# Fitting a minibinder to an ArsR family regulator

A phenylalanine stands out on the surface of our target, an ArsR family transcriptional regulator. Its ring lies among leucines and valines, forming a hydrophobic patch bordered by polar and positively charged side chains. An 88-residue minibinder meets this site with its second and third helices and the loop between them.

Target sequence: MSPSKLDRYLNILETLVDRPRKTDQIAYKTRMKQPMVKHHLVFLVANDVVEKRSSSNKQVFYAITEKGFAVFKTLRAMKYAQKLRDSLSVIDEASEVASVLLKHNPQGKKR

Starting binder: MTLEEIYKEFDALASDLIGVLALLSPEAFKRAESLQERVKIIYEMVTEDDEDDESQEQQEQMAADFLGLLEGALKKLYDMAIEELRKR

Predicted starting complex, target first:
Amino acid sequence: MSPSKLDRYLNILETLVDRPRKTDQIAYKTRMKQPMVKHHLVFLVANDVVEKRSSSNKQVFYAITEKGFAVFKTLRAMKYAQKLRDSLSVIDEASEVASVLLKHNPQGKKR
Amino acid sequence: MTLEEIYKEFDALASDLIGVLALLSPEAFKRAESLQERVKIIYEMVTEDDEDDESQEQQEQMAADFLGLLEGALKKLYDMAIEELRKR
């Protein structure tokens, strides 16, 4: 199964946790095409998850920010929790909370 | 109920809990705001205009992952508020 959009964001951020990297380096490590990597980097920079660093020789590096590392940890925890639920069949608890949130309906379901 | 409606209900509840925490503990308040902000960013990833060929199965899995995140985040915010109230 090809990676989802959330998996692509997680994979990009994972390449950046140890050091800044150029777009081609990110693309190589994530096995993504450079245009797709650049598209996702635009979103990440816009939200201060990643910051753009330029050098005088026209090279552009991308670095994860403090906020970005927090987002990365949250995404990683979310994917790990889903993997664990799939293995342990703990879907009932998630379903119950989602059902409460989904059943915000004035027609007698408020209790 | 759409994913947007679910997220907005979460965000409203989270804001209420964060308001309670603001009265009780500056450190808990700061942690709770960071969590709310991270959930918002991930929501925006999930709802980003998708020009990719994502399958129905991938979209459903992404929504399920996000609903799980909302559940966990709300539980954590609630637990934080209860813990701070018990200190009083």
């Amino acid at each position: 199964m090809s990676p989802s959009k959330l998996d692509r964001y997680l994979n990009i951020l994972e390449t950046l946790v140890d050091r800044p990297r150029k777009t081609d380096q990110i693309a190589y490590k994530t096995r993504m095409k450079q245009p797709m990597v650049k598209h996702h980097l635009v979103f990440l920079v816009a939200n201060d998850v990643v910051e753009k660093r330029s050098s005088s020789n026209k090279q552009v590096f991308y670095a994860i920010t403090e906020k970005g590392f927090a987002v990365f940890k949250t995404l990683r925890a979310m994917k790990y929790a889903q993997k664990l639920r799939d293995s342990l069949s703990v879907i009932d608890e998630a379903s119950e909370v989602a059902s409460v949130l989904l059943k915000h309906n004035p027609q007698g379901k408020k209790r | 109920m759409t994913l947007e409606e679910i997220y907005k209900e979460f965000d409203a509840l989270a804001s209420d809990l964060i308001g309670v925490l603001a009265l009780l503990s500056p450190e808990a308040f700061k942690r709770a705001e960071s969590l709310q902000e991270r959930v918002k960013i991930i929501y925006e990833m999930v709802t980003e205009d998708d020009e990719d060929d994502e399958s129905q199965e991938q979209q459903e899995q992404m929504a399920a992952d996000f609903l799980g995140l909302l559940e966990g985040a709300l539980k954590k915010l609630y637990d934080m508020a209860i813990e701070e109230l018990r200190k009083r």

Each candidate makes a substitution in the incumbent, the best binder so far, and is compared with it. However plausible they look, all structures and binding effects here are computed predictions, not measurements.

## The helices facing the hydrophobic patch

We begin with p.Ile41His in helix 2, where the isoleucine rests against target Phe43, Val49, Lys67 and Val71. In its presence, predicted binding appears greatly diminished. No reliable bound arrangement emerges, probably because a flat, polar imidazole suits these greasy surroundings poorly. Ile41 stays.

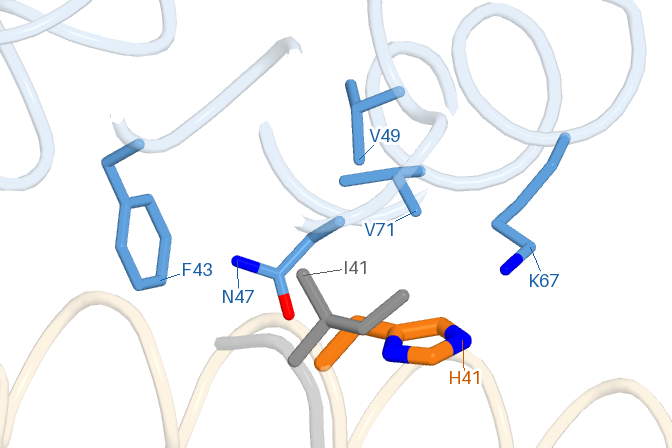
The site of p.Ile41His, with the old side chain gray, the new one orange, and target Phe43, Asn47, Val49, Lys67 and Val71 blue. The close-ups each come from a single predicted structure, whose polar contacts are dashed; the text counts only contacts that most of the models share.

One turn away, p.Arg38Lys replaces an arginine that lies against target Ala70 and Val71 and hydrogen-bonds to Thr74. With lysine in place, computed binding is far weaker than for the incumbent. The binder's placement becomes uncertain, and the candidate is dropped. Keeping the charge is not enough: lysine's lone amino group may be unable to reproduce the hydrogen-bond geometry.

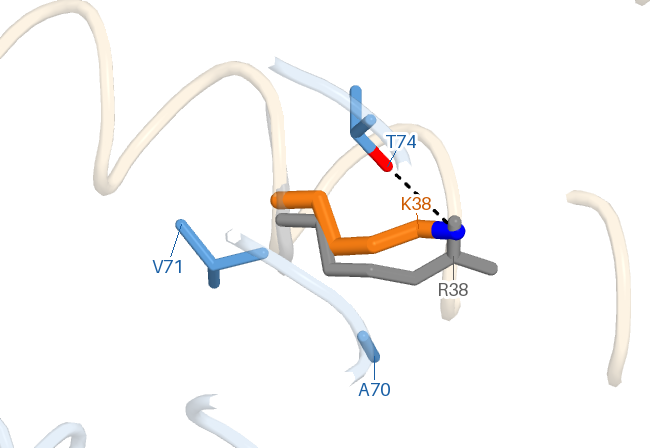
Binder p.Arg38Lys beside target Ala70, Val71 and Thr74.

Next, p.Met45Phe changes a residue nestled among target Leu6, Tyr9, Phe43 and Leu75, with a backbone hydrogen bond to Lys5. The variant's modelled grip loosens sharply. It yields no trustworthy complex, suggesting that a rigid ring cannot fit where flexible methionine does. Met45 is retained.

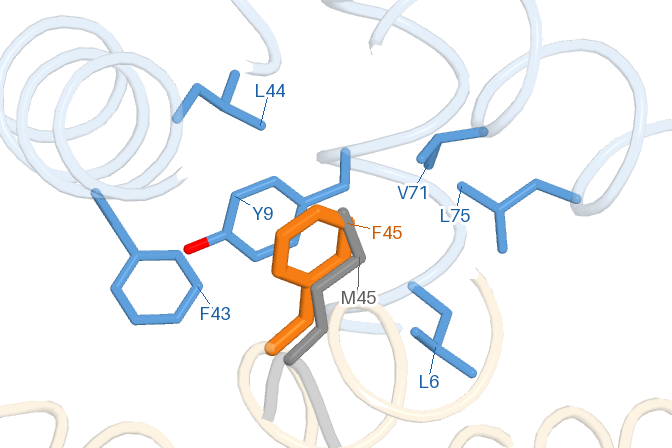
Binder p.Met45Phe among target Leu6, Tyr9, Phe43, Leu44, Val71 and Leu75.

Consider p.Phe66Trp in helix 3, where the phenylalanine only grazes target Met78. Relative to the incumbent, predicted affinity is greatly lowered. The candidate cannot be placed with any certainty and is discarded. So faint a contact does not explain the loss, though the larger indole might disturb the binder's own packing.

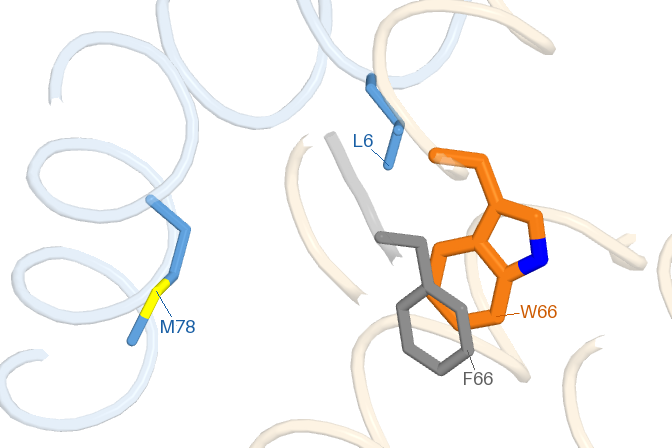
Binder p.Phe66Trp near target Leu6 and Met78.

## The binder's amino-terminal region

In helix 1, p.Glu9His replaces a glutamate with no lasting target contact. In the presence of histidine, predicted binding appears unaffected. The new residue finds no steady partner either, which probably explains the indifference, and the starting design remains the incumbent.

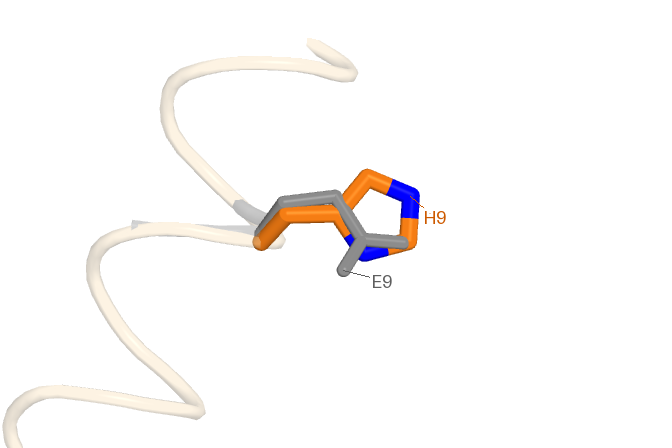
The site of p.Glu9His, with the old binder laid onto the new pose and no target residue near enough to draw.

At the tip of the chain, p.Met1Trp changes a methionine that brushes target Lys103 and His104. With tryptophan in place, computed binding is stronger than for the incumbent. Trp1 settles against target Asn105 and Pro106, outside the main site. Aromatic rings often stack well on proline, so this may supply an extra foothold. The candidate becomes the incumbent.

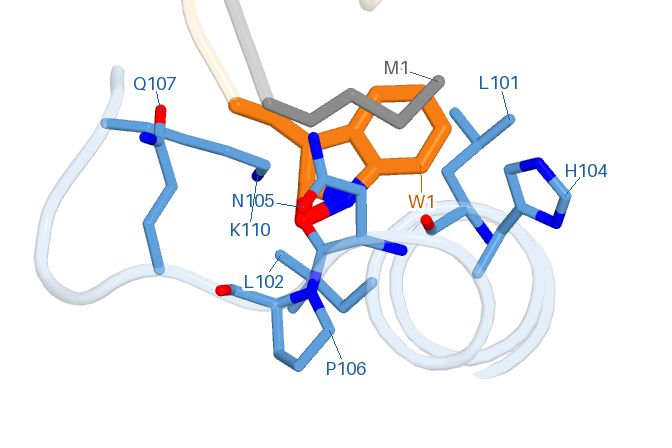
Binder p.Met1Trp with target residues including His104, Asn105 and Pro106.

## Along helices 2 and 3

Now p.Met45Phe returns on the Trp1 background, again removing the methionine that contacts target Leu6, Tyr9, Phe43 and Leu75 and bonds through its backbone to Lys5. The predicted grip loosens drastically. Once more there is no dependable binding mode, so Trp1 apparently cannot offset a poor fit at the center. The substitution is rejected.

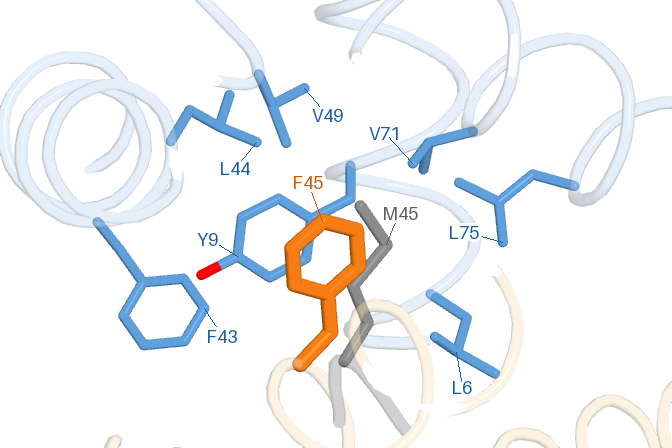
Binder p.Met45Phe with target residues including Leu6, Tyr9, Phe43, Val49 and Leu75.

Consider p.Arg38Gln, at the arginine that touches target Ala70 and Val71 and hydrogen-bonds to Thr74. Relative to the incumbent, expected affinity is raised. Glutamine preserves all these contacts, and among small changes elsewhere, binder Gln58 loses a hydrogen bond to target Ser2 and gains one to the Pro3 backbone. Read alongside lysine, this suggests that hydrogen-bond geometry matters more than positive charge, which may even be unwelcome near target Lys67. Gln38 is carried forward with Trp1.

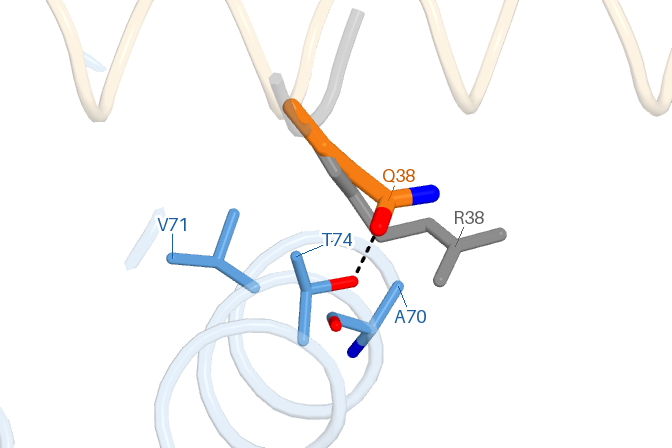
Binder p.Arg38Gln beside target Ala70, Val71 and Thr74.

The substitution p.Glu44Gln neutralizes a side chain that leans on target Phe43. In its presence, modelled binding appears unchanged. Glutamine leans on the same ring, although binder Asp50 loses its packing against target His39. The Phe43 contact probably depends on the shape the two side chains share. The incumbent keeps Glu44.

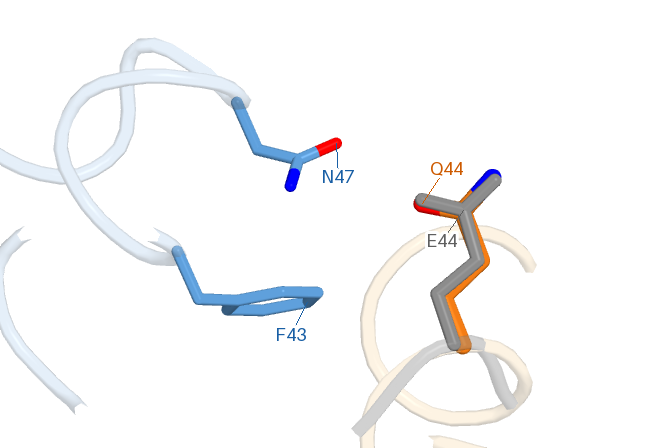
Binder p.Glu44Gln near target Phe43 and Asn47.

In helix 3, p.Met62Tyr replaces a methionine lying against target Lys5 and Leu6. With tyrosine in place, predicted binding is weaker than for the incumbent. Tyr62 touches target Ser4 and Lys5 but leaves Leu6, and the binder shifts. Its Glu54 and Gln58 lose hydrogen bonds to the target backbone at Lys5 and Pro3, respectively. The bulky ring plausibly pushes this region out of register, and Met62 stays.

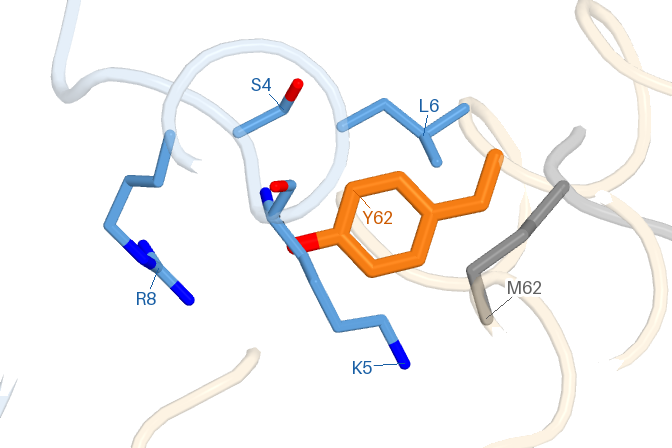
Binder p.Met62Tyr beside target Ser4, Lys5, Leu6 and Arg8.

## The connecting loop and its flanking helices

In the loop, p.Glu51Phe changes a glutamate that scarcely reaches target Met36. The variant's computed grip neither tightens nor loosens. The ring does make contact with target Met36 and His39, but packing offered by a potentially mobile loop may be worth little. It is not adopted.

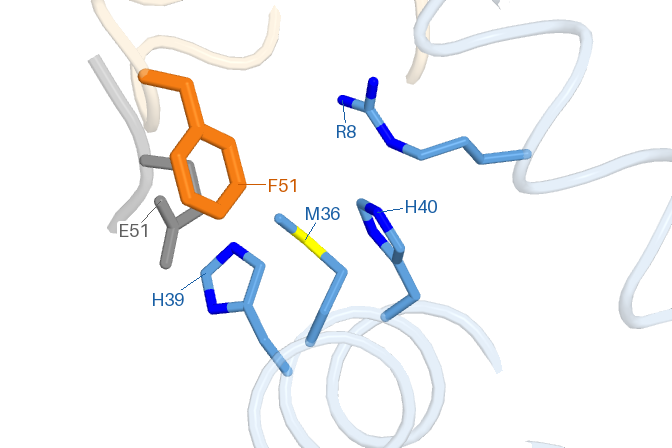
Binder p.Glu51Phe with target Arg8, Met36, His39 and His40.

Consider p.Ile42Asn in helix 2, where isoleucine presses against target Thr74 and Leu75. Predicted affinity falls far below the incumbent's. No convincing complex is found, and Ile42 is kept. As at binder position 41, the likely cost is placing a polar group where hydrocarbon used to pack.

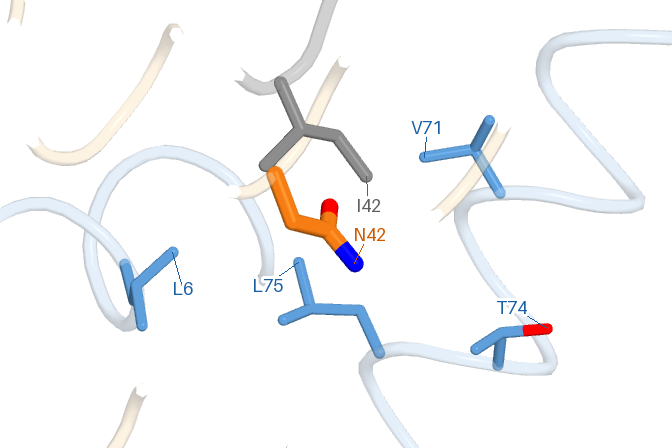
Binder p.Ile42Asn among target Leu6, Val71, Thr74 and Leu75.

In helix 3, p.Gln58Met removes an amide that hydrogen-bonds to the backbone of target Ser2 and Pro3. In the presence of methionine, modelled binding appears unaffected. Met58 rests against Ser2 instead, while binder Asp50 loses its hydrogen bond and packing with target His39. These peripheral bonds may contribute little, or the new packing may compensate. The incumbent stands.

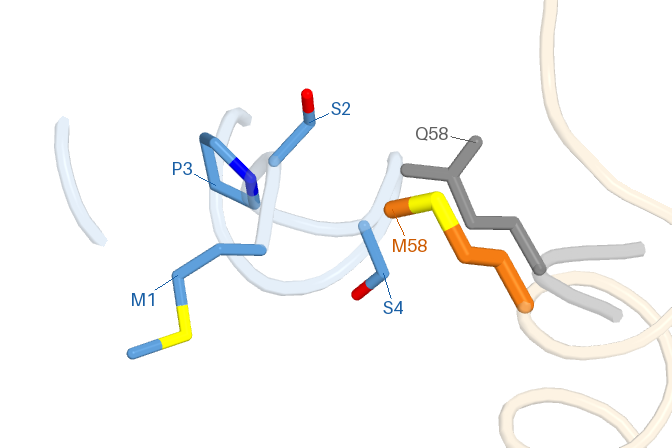
Binder p.Gln58Met beside target Met1, Ser2, Pro3 and Ser4.

## The polar rim and outer surfaces

Next to binder Trp1, p.Thr2Ser trims a residue that has no persistent contact with the target. With serine in place, predicted binding is about the same as for the incumbent. Serine also stays unengaged. A salt bridge appears elsewhere, between binder Asp52 and target Arg8, without evident benefit, and Thr2 remains.

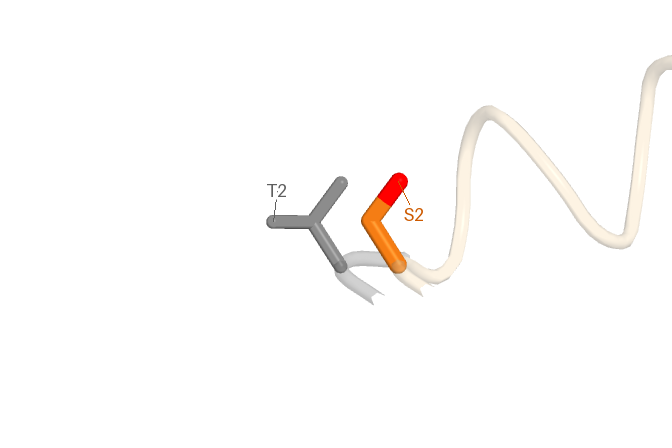
The site of p.Thr2Ser, with no target residue close enough to show.

Back in the connecting loop, p.Glu48Lys reverses a charge. The glutamate hydrogen-bonds to target Tyr9 and His39, and engages Lys5 through packing and a backbone hydrogen bond. The variant's expected grip loosens. The binder moves, leaving Lys48 with only a glancing contact to target Lys5. Lysine's side chain cannot accept hydrogen bonds as a carboxylate does and is probably repelled by this basic edge. Glu48 stays.

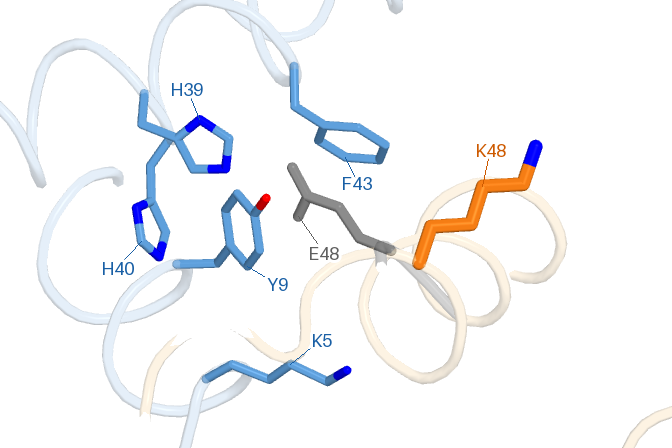
Binder p.Glu48Lys with target Lys5, Tyr9, His39, His40 and Phe43.

Consider p.Lys40Arg, at a helix 2 lysine with no stable partner on the target. Relative to the incumbent, predicted affinity is raised. Arg40 hydrogen-bonds to target Asn47, plausibly because its guanidinium reaches farther. Meanwhile, binder Asp50 leaves target His39 for a salt bridge with Arg8, and binder Gln58 loses its bond to the target's Pro3 backbone, so the gain may not be purely local. Arg40 joins Trp1 and Gln38 in the incumbent.

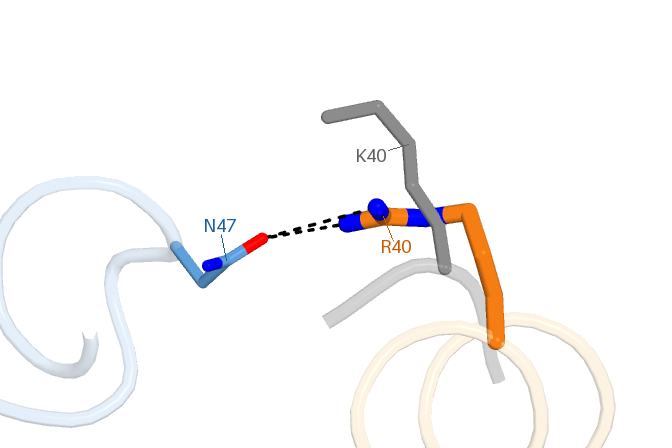
Binder p.Lys40Arg beside target Asn47.

Far along helix 3, p.Met80Glu puts a charge at a position that does not steadily touch the target. In its presence, computed binding appears unaltered. Glutamate likewise stays out of the interface, the probable reason it matters so little, though binder Ile6 picks up a contact with target Leu102. The substitution is not kept.

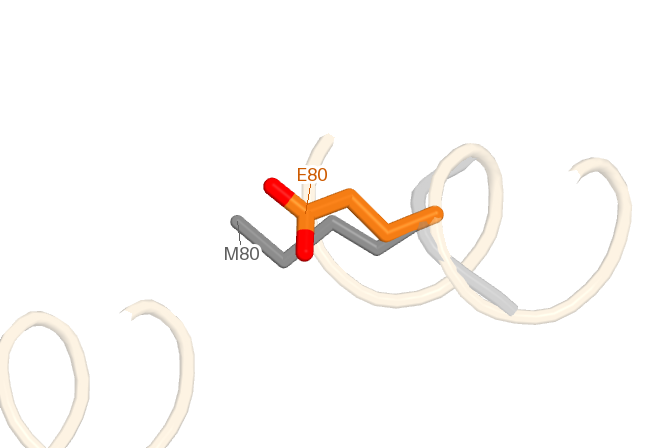
The site of p.Met80Glu, with the old binder overlaid on the new pose and no target residue within drawing distance.

The substitution p.Gln58Glu replaces the amide that now hydrogen-bonds to the backbone of target Ser2. With glutamate in place, predicted binding roughly matches the incumbent's. Glu58 merely skims Ser2. Since methionine also gives up hydrogen bonding without penalty, this position seems to bear little load. Gln58 remains.

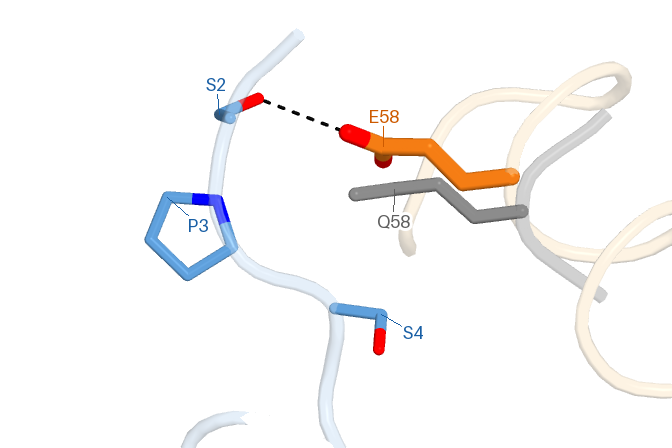
Binder p.Gln58Glu near target Ser2, Pro3 and Ser4.

In helix 2, p.Glu37Ser shortens a glutamate that lies along target Lys67 and forms a salt bridge with it. The modelled grip loosens. Serine hardly reaches the lysine, and the missing charge pair and packing probably account for the decline. The incumbent keeps Glu37.

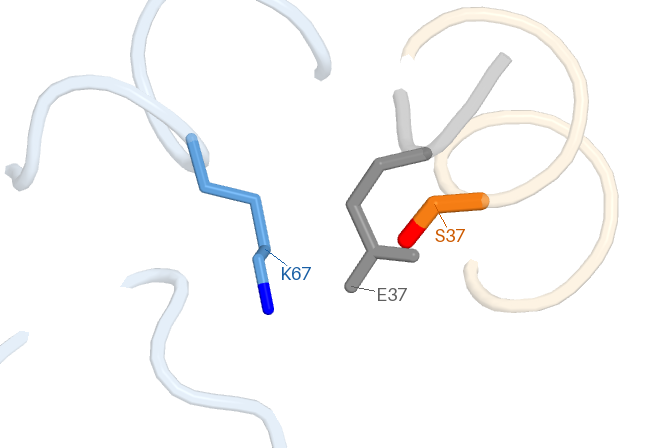
Binder p.Glu37Ser beside target Lys67.

## The interface as a whole

The best design overall is p.Met1Trp + p.Arg38Gln + p.Lys40Arg. It is predicted to bind far better than the starting design, and its interface is modelled with confidence.

Final binder: WTLEEIYKEFDALASDLIGVLALLSPEAFKRAESLQEQVRIIYEMVTEDDEDDESQEQQEQMAADFLGLLEGALKKLYDMAIEELRKR

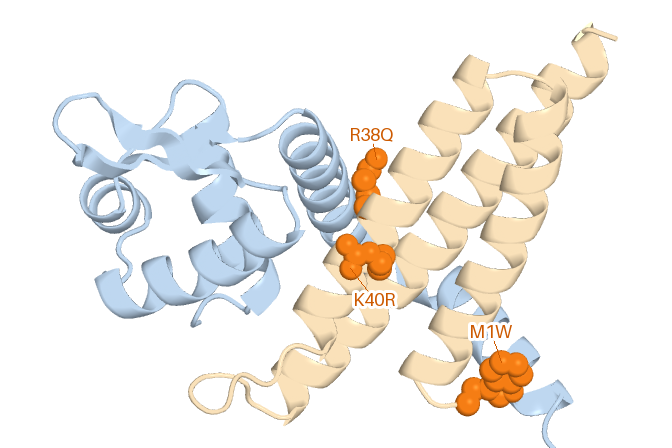
The final complex, with the target pale blue, the binder pale orange, and the side chains of p.Met1Trp + p.Arg38Gln + p.Lys40Arg as orange spheres.

The predictions favor a center of nonpolar, nonaromatic side chains. Binder Ile41, Ile42 and Met45 cover the patch around target Phe43 and Leu75, while Met62 lies against target Leu6. They argue against polar replacements at binder positions 41 and 42, rings at 45 and 62, and enlarging Phe66 to tryptophan.

Around that center, they favor polar groups with suitable reach and charge: binder Glu37 for target Lys67, Glu48 for target Tyr9 and His39, Gln38 for target Thr74, and Arg40 for target Asn47. Shortening the side chain at binder position 37 is disfavored, as is lysine at 38 or 48.

Farther out, tryptophan at binder position 1 improves predicted binding, apparently through the target's carboxy-terminal tail, while the substitutions tried at 2, 9, 44, 51, 58 and 80 make little difference. In these models, the target prefers a binder that preserves its snug hydrophobic center, keeps its acidic anchors, and adds well-fitted contacts at the edge.